# An antibody against the helical surface of a DUF3102 protein

An arginine projects from a helix in the middle of this site, offering a charged tip for salt bridges and a long stem for nonpolar packing. It belongs to the target, a DUF3102 domain-containing protein from Eubacteriales. The binder is an antibody Fv with a heavy chain (HC) and a light chain (LC).

Target sequence: MNDLATERTPLVIAAEINMITHQTKKILLASAVEIGRRLKEAKSLVKHGEWGKWLEESVSYSQQTAGRLMKLYEEYGSSFPDGSDSSNSSPGVC

Starting design: VH: EVQLVQSGAEVKKPGSSVKVSCKASGGTSTNYIVSWVRQAPGQGLEWMGGIDVLLDAANYAQKFQGRVTITADESTSTAYMELSSLRSEDTAVYYCARFDLDDRYDDVTSWGQGTLVTVSS VL: NFMLTQPHSVSESPGKTVTISCTRSSGSITDEDVYWYQQRPGSAPTTVIYRNDKRPSGVPDRFSGSIDSSSNSASLTISGLKTEDEADYYCQSDGGSFLGLVFGGGTKLTVL

Backbone model:
């Protein structure tokens, strides 16, 4: 029986890559939620009728993308990893 | 131009599950949404749920919450919709639709050809 | 939580112009972009208007979309009607939930 505790095999490396990939997806989702939070805050401060212009001039999001991210924050805002209760059914896996 | 090809028609018994696939070809974007929309005989279009593939984040219509699961496999450019606890009212054509979210391209919805799911005893 | 209401059917003669309305029940029609889909019998929907008034490549310029804030509605206008335009037409916007979509009830266009 080979000693698997010290061996660098393609299967072990694949498991490591998959773990890094999963962690990267979680970070990306948490970042998108934070962007959505800030977009919602900004929208409450921007003058009526100027939201589309503010988005174009200040950030790189269309009104549709900004809307999607703000709704993501509303649905997932309590689930991101920095202290939120995140079941294994986190938004990204479903 | 993205083309969406769905899995073939299925006949199911009440209480079973169905999993429909939606494979994309010809697209260049890595940032897109796949939505699942069904159409019962003689009825309109009904949103079931969707997934933001880049974020791996799904959401579902309240009507289907707990019965529907939407996933994507980026390595095969394929999205899936699984509907469980089937009943006769779930007889419909099931469509996938894709929104490409890359700012350099038109935000045009592509539709799959539809998958007929028939639920009968 | 809102609905998009369309007329059940419209008809018009070849060569004429028809307008199909899409009225939002609550909140403003301008809150979300509106899309229009054509569905011929036995076929999948295809996009004829995206983001209120834009045409995908390959869609004739006789198809146009517009928004009317005063009536809280979107409209699809088809000029120079052809028999091939006979289809069901659906409007759609984003809903209030993440990835949520709201569809209108659909309009059957008959070209006589």
């Amino acid at each position: 029986m080979n000693d698997l505790a010290t061996e660098r095999t393609p299967l072990v490396i694949a498991a490591e890559i998959n773990m890094i990939t999963h962690q990267t997806k979680k970070i990306l989702l948490a970042s998108a939620v934070e962007i959505g939070r800030r977009l919602k805050e900004a929208k409450s401060l921007v003058k009526h009728g100027e939201w589309g212009k503010w988005l174009e001039e200040s950030v790189s999001y269309s009104q549709q993308t900004a809307g999607r991210l703000m709704k993501l924050y509303e649905e997932y805002g309590s689930s991101f990893p920095d202290g939120s209760d995140s079941s294994n059914s986190s938004p990204g896996v479903c | 131009e993205v083309q969406l090809v769905q899995s073939g028609a299925e006949v199911k018994k009440p209480g079973s599950s169905v999993k429909v696939s939606c494979k994309a070809s010809g697209g260049t974007s890595t940032n897109y949404i796949v939505s699942w929309v069904r159409q019962a005989p003689g009825q309109g279009l009904e949103w079931m749920g969707g997934i933001d593939v880049l974020l791996d984040a799904a959401n579902y219509a309240q009507k289907f919450q707990g019965r529907v699961t939407i996933t994507a496999d980026e390595s095969t450019s394929t999205a899936y919709m699984e509907l469980s606890s089937l009943r006769s009212e779930d007889t419909a054509v099931y469509y996938c639709a894709r929104f490409d979210l890359d700012d350099r391209y038109d935000d045009v919805t592509s539709w799959g050809q539809g998958t007929l799911v028939t639920v009968s005893s | 939580n809102f609905m998009l209401t369309q007329p059940h059917s419209v008809s018009e003669s070849p060569g004429k112009t028809v307008t199909i309305s899409c009225t939002r029940s609550s909140g403003s029609i301008t809150d979300e972009d509106v899309y229009w889909y054509q569905q011929r019998p036995g076929s999948a929907p295809t996009t004829v208007i995206y983001r209120n008034d834009k045409r995908p490549s390959g869609v004739p310029d006789r198809f146009s979309g517009s928004i009317d804030s005063s009536s809280n509605s979107a409209s699809l206008t088809i000029s120079g009607l052809k028999t091939e335009d006979e289809a069901d037409y659906y409007c759609q916007s984003d809903g209030g939930s993440f990835l949520g979509l709201v569809f209108g009830g659909g309009t059957k266009l008959t070209v006589l």

All structures and outcomes here are computed predictions, untested in the laboratory. Binder residues carry the prefix HC or LC and are numbered sequentially along each chain; residues without a prefix are the target's.

At the start, that arginine, R68, forms a salt bridge with HC D52 and lies against HC I33, HC L101, LC F98 and LC L99. Nearby, LC E32 pairs with K71 and LC Y35 hydrogen-bonds to Q64, while CDR-H2 covers L28 and A32. Each trial modifies the best design so far, the incumbent, and is compared with it.

## CDR-L3 and CDR-H2 against the helices

What happens when LC Y35→F, LC D94→L, LC F98→W and LC L99→F are made together?

The variant ranks far lower than the starting design. LC Y35 loses the hydroxyl that bonds to Q64, and a larger ring replaces LC F98, which sits among R68, K71, L72, E75 and Y76. Crowding is plausible, but the variant has no reliable modelled position from which to read new contacts.

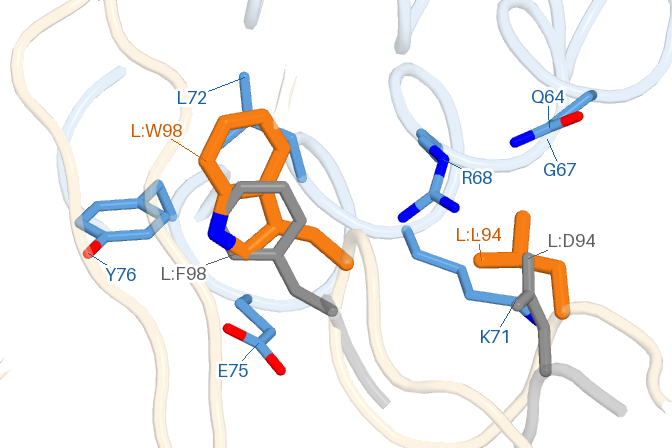
LC F98→W and LC D94→L near Q64, R68 and K71, with old side chains gray, new ones orange and target residues blue. The close-ups each come from a single predicted structure, whose polar contacts are dashed; the text follows the consensus of the predictions, so the two can differ.

How does the design respond to HC L55→Y, HC D56→N, LC D94→K and LC G96→L?

Predicted affinity is about the same, so the incumbent stays. HC Y55 keeps the leucine's contacts with L28 and A32 and also reaches L29 and L69. However, LC K94 puts a positive charge near R68, and HC L54 loses its backbone hydrogen bond to K25. The other substitutions affect only marginal contacts. Gains and losses may cancel.

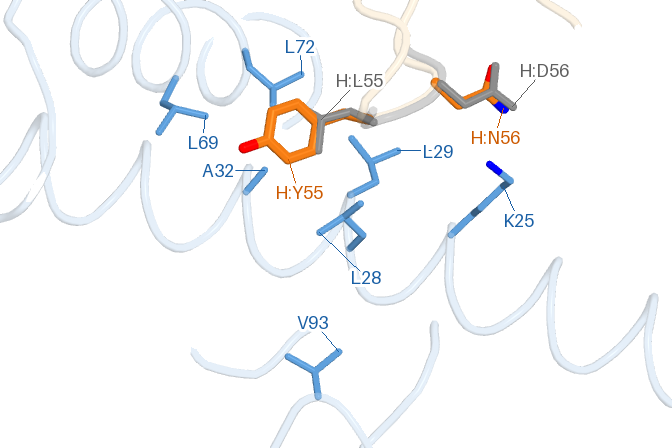
HC L55→Y and HC D56→N beside K25, L28, L29, A32 and L69.

What do LC D94→N, LC F98→Y and LC L99→W do in CDR-L3?

Their predicted effect is negative. LC F98 and LC L99 both rest on R68 in the incumbent, and both grow here while the loop loses a negative charge. That may suit this basic surface poorly, although the modelled complex is too uncertain to show it.

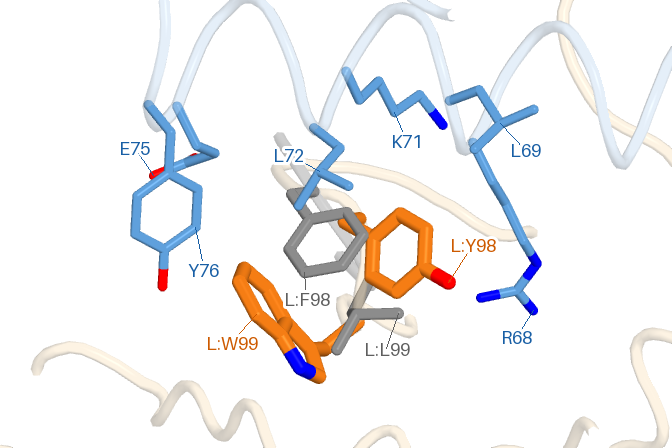
LC F98→Y and LC L99→W with R68, K71, L72 and Y76.

How do HC D56→F, HC A57→L, LC S97→T and LC L99→F fare?

They underperform badly in silico. The first three positions only graze the target in the incumbent, whereas LC L99 lies against R68. Every replacement is larger, so there may be too little room, but no dependable binding arrangement emerges to locate a clash.

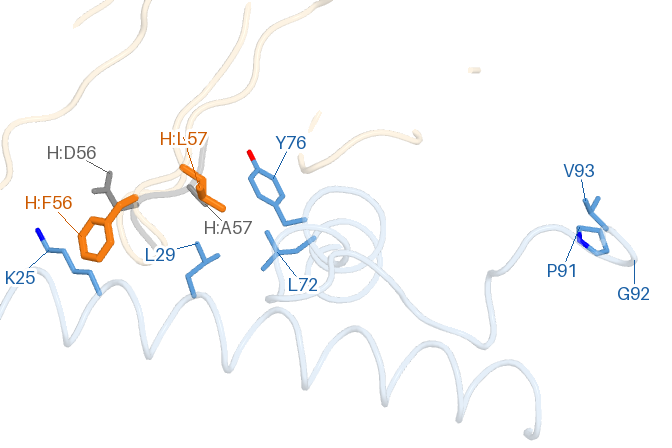
HC A57→L and HC D56→F near K25, L29, L72 and Y76.

## CDR-H3 and its neighbouring loops

What follows from HC R104→E, HC D106→Y, LC D94→E and LC S97→T?

This variant ranks higher and becomes the incumbent. Two CDR-H3 positions that lacked steady contacts now reach the target: HC Y106 rests on Q64, and HC E104 brushes S62. LC E94, one carbon longer than aspartate, forms a salt bridge with K71, while LC T97 stays peripheral. Elsewhere, HC L55 gains packing with L29 and HC A57 with Y76. Any of these gains could contribute.

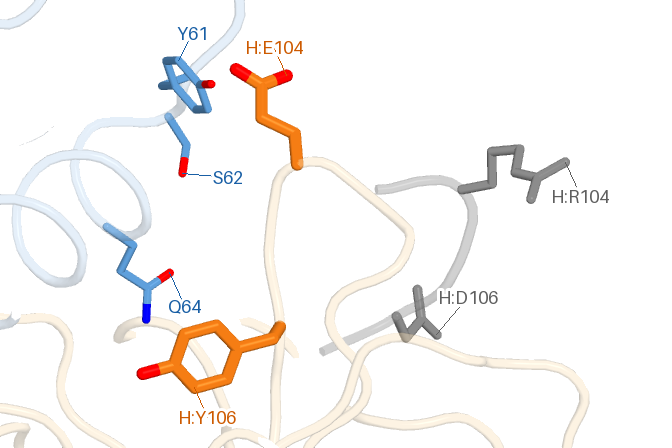
HC R104→E and HC D106→Y by Y61, S62 and Q64, with the old binder laid onto the new pose.

Where do HC I33→V, HC L54→I and HC L101→D leave the design?

It is far inferior by the score. Aspartate might seem a natural partner for R68, but it removes the nonpolar surface that HC L101 presses against that arginine. Isoleucine also shifts the branching at HC L54, which meets L28 and bonds to K25 through its backbone. The variant cannot be placed reliably, leaving the cause open.

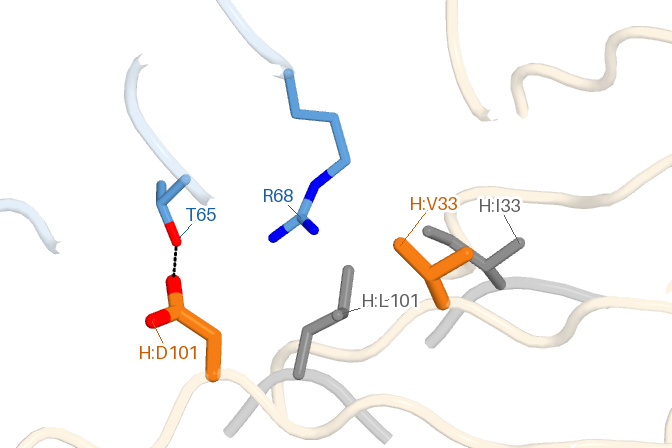
HC L101→D and HC I33→V next to T65 and R68.

What is the effect of pairing HC A57→L with HC E104→P?

Predicted affinity is lower. HC L57 meets Y76 as alanine does, and HC P104 only skims S60 and S62. Larger changes occur elsewhere: the light chain gains contacts with Q63, K43 and Q64, but LC E94 and LC G95 lose their bonds to K71, and HC V53 loses its backbone bond to K25. The binder may be shifting away from more useful anchors.

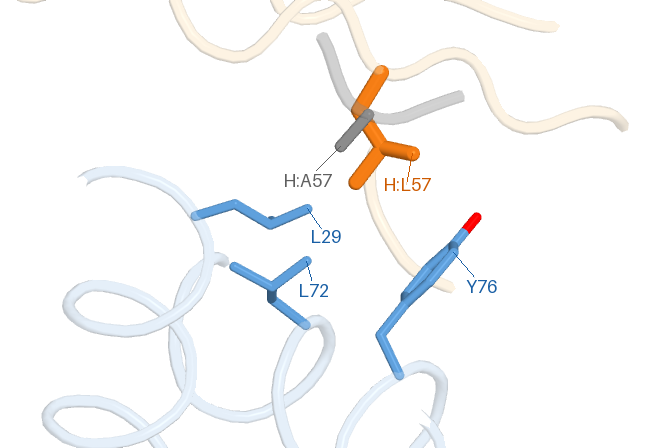
HC A57→L among L29, L72 and Y76.

## The rim near K71

Do the added negative charges of HC T30→D and LC G96→D matter?

The pair outperforms the incumbent in silico and is carried forward. Direct contacts do not explain why: HC D30 has no steady partner, and LC D96 is as marginal to K71 and E74 as the glycine. The hydrogen bond to Q64 passes from LC Y35 to LC D33. Longer-range attraction to the site's basic residues is one possible reason.

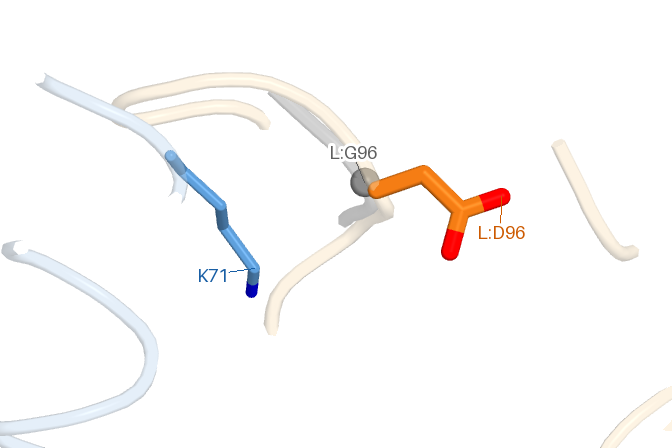
LC G96→D beside K71.

What comes of HC L55→N, LC E94→I, LC G95→L and LC D96→N?

The predicted effect is strongly negative. A polar amide replaces the leucine covering L28, L29 and A32, and LC E94 loses the charge that pairs with K71. Leucine may also restrict the backbone at LC G95, which bonds to the same lysine. These are inferences from the incumbent, since the variant's placement is uncertain.

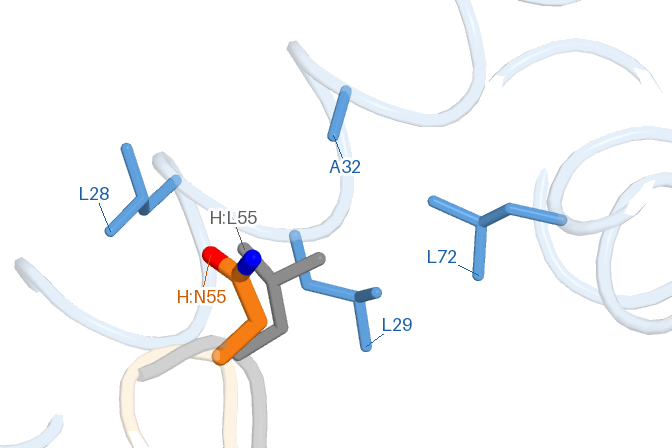
HC L55→N near L28, L29 and A32, with the variant laid onto the earlier design's pose.

## The nonpolar patches around L28 and L72

How does HC L55→F work alongside LC F98→N?

The combination ranks much lower. Asparagine probably cannot replace the broad contact that LC F98 makes from R68 to Y76, though no trustworthy complex confirms this. Phenylalanine also changes the fit over L28, L29 and A32, but the earlier tolerance of HC Y55 argues against blaming ring size alone.

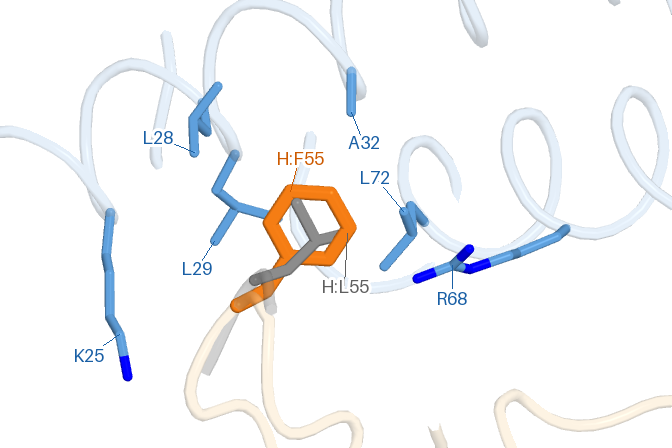
HC L55→F with K25, L28, L29 and A32.

What if HC L55→F comes instead with HC N59→L, HC L101→F and LC D33→N?

Predicted affinity is again far lower. Besides the leucine over L28, this trial alters HC N59 against E75, HC L101 against R68 and LC D33, which bonds to Q64. A ring might crowd R68, but the new contacts are unresolved. HC L55→F is common to both trials and isolated in neither.

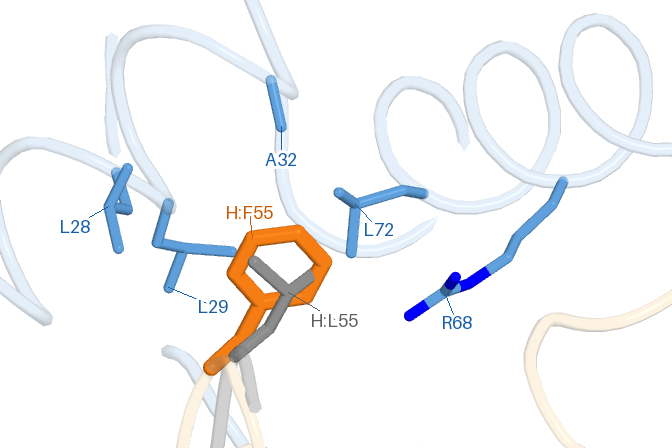
HC L55→F amid L28, L29, A32, R68 and L72.

How do HC A57→L, HC Y106→P, LC T97→S and LC F98→R compare with the incumbent?

By the score, they are greatly inferior. In the incumbent, HC Y106 now lies against R68 and hydrogen-bonds to it, a role proline is unlikely to fill. LC R98 would also bring positive charge close to R68 and K71. Repulsion and lost packing are both plausible, with no convincing modelled arrangement to separate them.

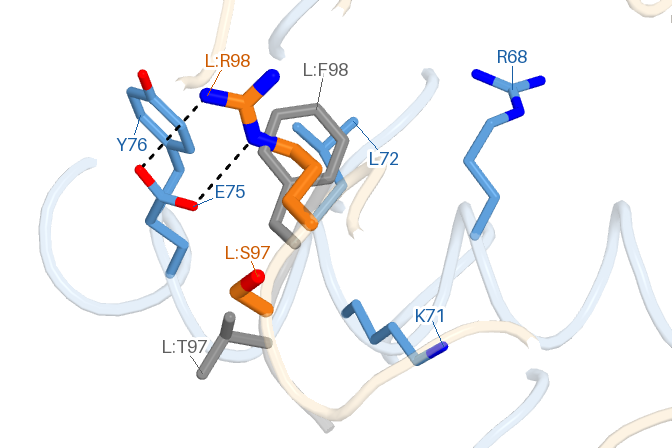
LC F98→R and LC T97→S facing R68, K71, E75 and Y76.

What results from HC N59→E, LC D33→Q, LC D96→I and LC F98→W?

The design underperforms in silico by a wide margin. HC E59 would put an acid beside E75, while tryptophan may be too large for the space LC F98 occupies. The bond from LC D33 to Q64 is also at risk, and the charge of LC D96 disappears. Where this variant sits remains unclear.

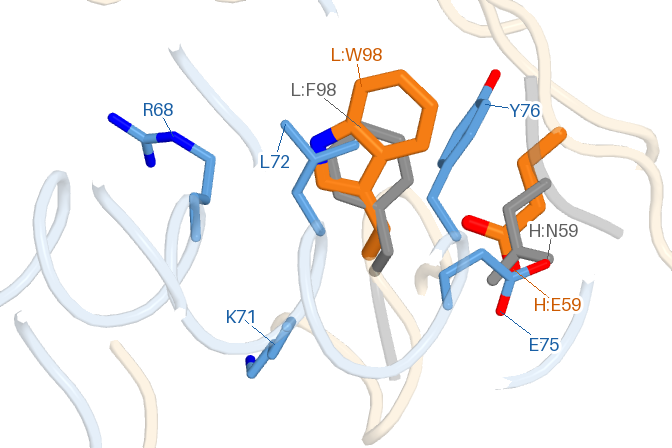
LC F98→W and HC N59→E near R68, L72, E75 and Y76.

And what of LC R51→A, LC D96→N and LC F98→K?

Their predicted effect is large and negative. LC R51 and LC D96 make only glancing contacts in the incumbent, so suspicion falls on exchanging a well-packed ring for a positive charge beside R68 and K71. Without a credible structure for the variant, that remains an inference.

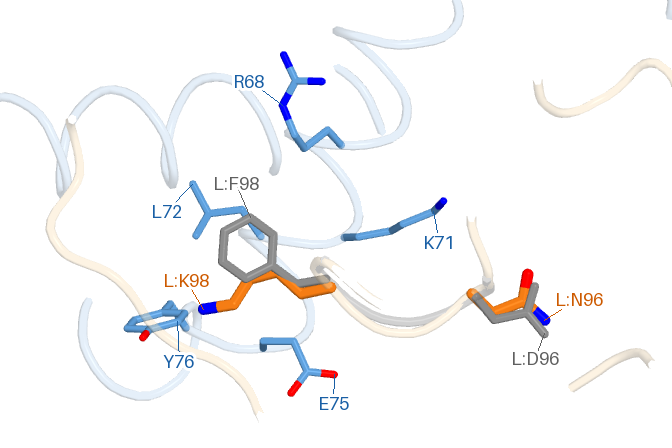
LC F98→K and LC D96→N by R68, K71 and E75, with the variant laid onto the earlier design's pose.

## Polar contacts around R68 and Q64

Does the ranking move with HC I33→D and LC D31→H?

It is essentially unchanged, and the incumbent is kept. HC D33 turns a faint contact with R68 into a salt bridge, while LC H31, like the aspartate, has no steady partner. Meanwhile, LC F98 loses its packing against R68 and LC D33 its bond to Q64. The new salt bridge may simply offset those losses.

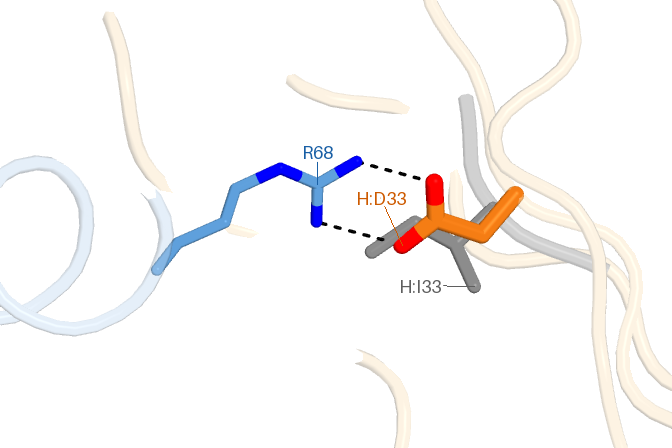
HC I33→D next to R68.

What do HC F99→V, LC D33→E and LC E94→D bring?

The variant is superior by the score and takes over as incumbent. The substituted positions do not explain this: LC E33 gives up the bond to Q64, LC D94 gives up the salt bridge to K71, and neither HC F99 nor HC V99 steadily touches the target. Elsewhere, HC I33 settles against R68, HC E104 bonds to the backbone of S62, and HC Y105 rests on that serine. The smaller valine may let CDR-H3 reposition, though its effect is not isolated.

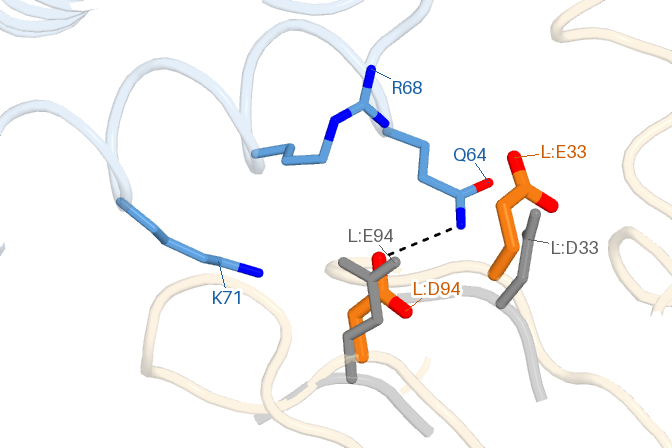
LC E94→D and LC D33→E with Q64, R68 and K71.

How does HC A58→Y perform together with LC E33→N?

Predicted affinity is higher, and both substitutions are kept. LC N33 hydrogen-bonds to Q64, which the longer glutamate only brushes; a short amide that can both donate and accept hydrogen bonds plausibly suits this glutamine. HC Y58 retains alanine's backbone bond to Y76 with no evident new contact, but may still contribute.

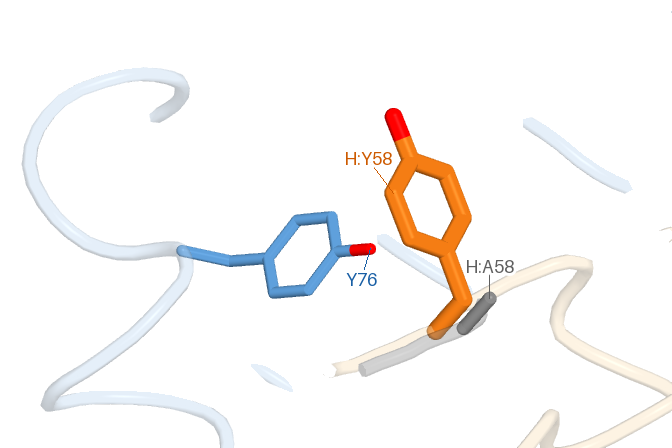
HC A58→Y beside Y76.

## The whole interface

That variant is the best overall and ranks far higher than the start, with moderate confidence in its predicted interface. It carries HC T30→D, HC A58→Y, HC F99→V, HC R104→E, HC D106→Y, LC D33→N, LC G96→D and LC S97→T.

Final design: VH: EVQLVQSGAEVKKPGSSVKVSCKASGGTSDNYIVSWVRQAPGQGLEWMGGIDVLLDAYNYAQKFQGRVTITADESTSTAYMELSSLRSEDTAVYYCARVDLDDEYYDVTSWGQGTLVTVSS VL: NFMLTQPHSVSESPGKTVTISCTRSSGSITDENVYWYQQRPGSAPTTVIYRNDKRPSGVPDRFSGSIDSSSNSASLTISGLKTEDEADYYCQSDGDTFLGLVFGGGTKLTVL

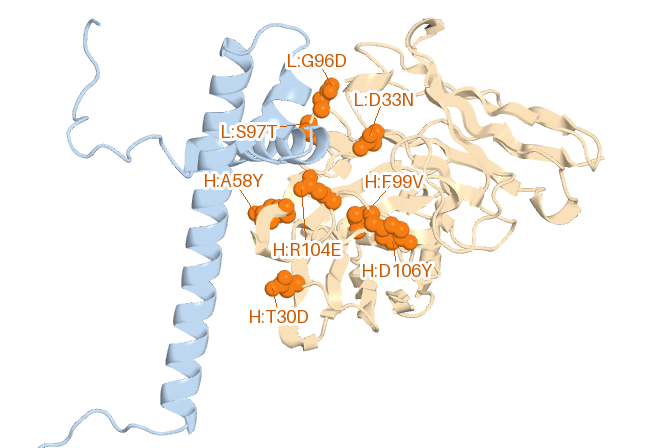
The final complex, with the target pale blue, the binder pale orange and side chains that differ from the start as orange spheres.

What does this target want from a binder?

The predictions favor a closely fitted nonpolar core: phenylalanine at LC 98 between R68 and Y76, leucine at HC 101 against R68, leucines at HC 54 and HC 55 over the L28 patch, and a small alanine at HC 57 beside Y76.

Around that core, they favor acidic and hydrogen-bonding partners. LC E32 pairs with K71 and framework residue HC E74 with K25. HC E104 bonds to S62 and T65, with HC Y105 resting on S62, while LC N33, LC Y35 and LC D94 bond to Q64. Backbone bonds tie CDR-H2 to K25 and Y76, and LC G95 to K71.

The predictions disfavor every variant that replaces LC F98 or HC L101, puts an aromatic ring at LC 99, or puts leucine at HC 57, although none of these substitutions is tried alone. They also give little reason to chase a single salt bridge at the expense of neighbouring contacts. They favor keeping the core and adjusting the loops around it.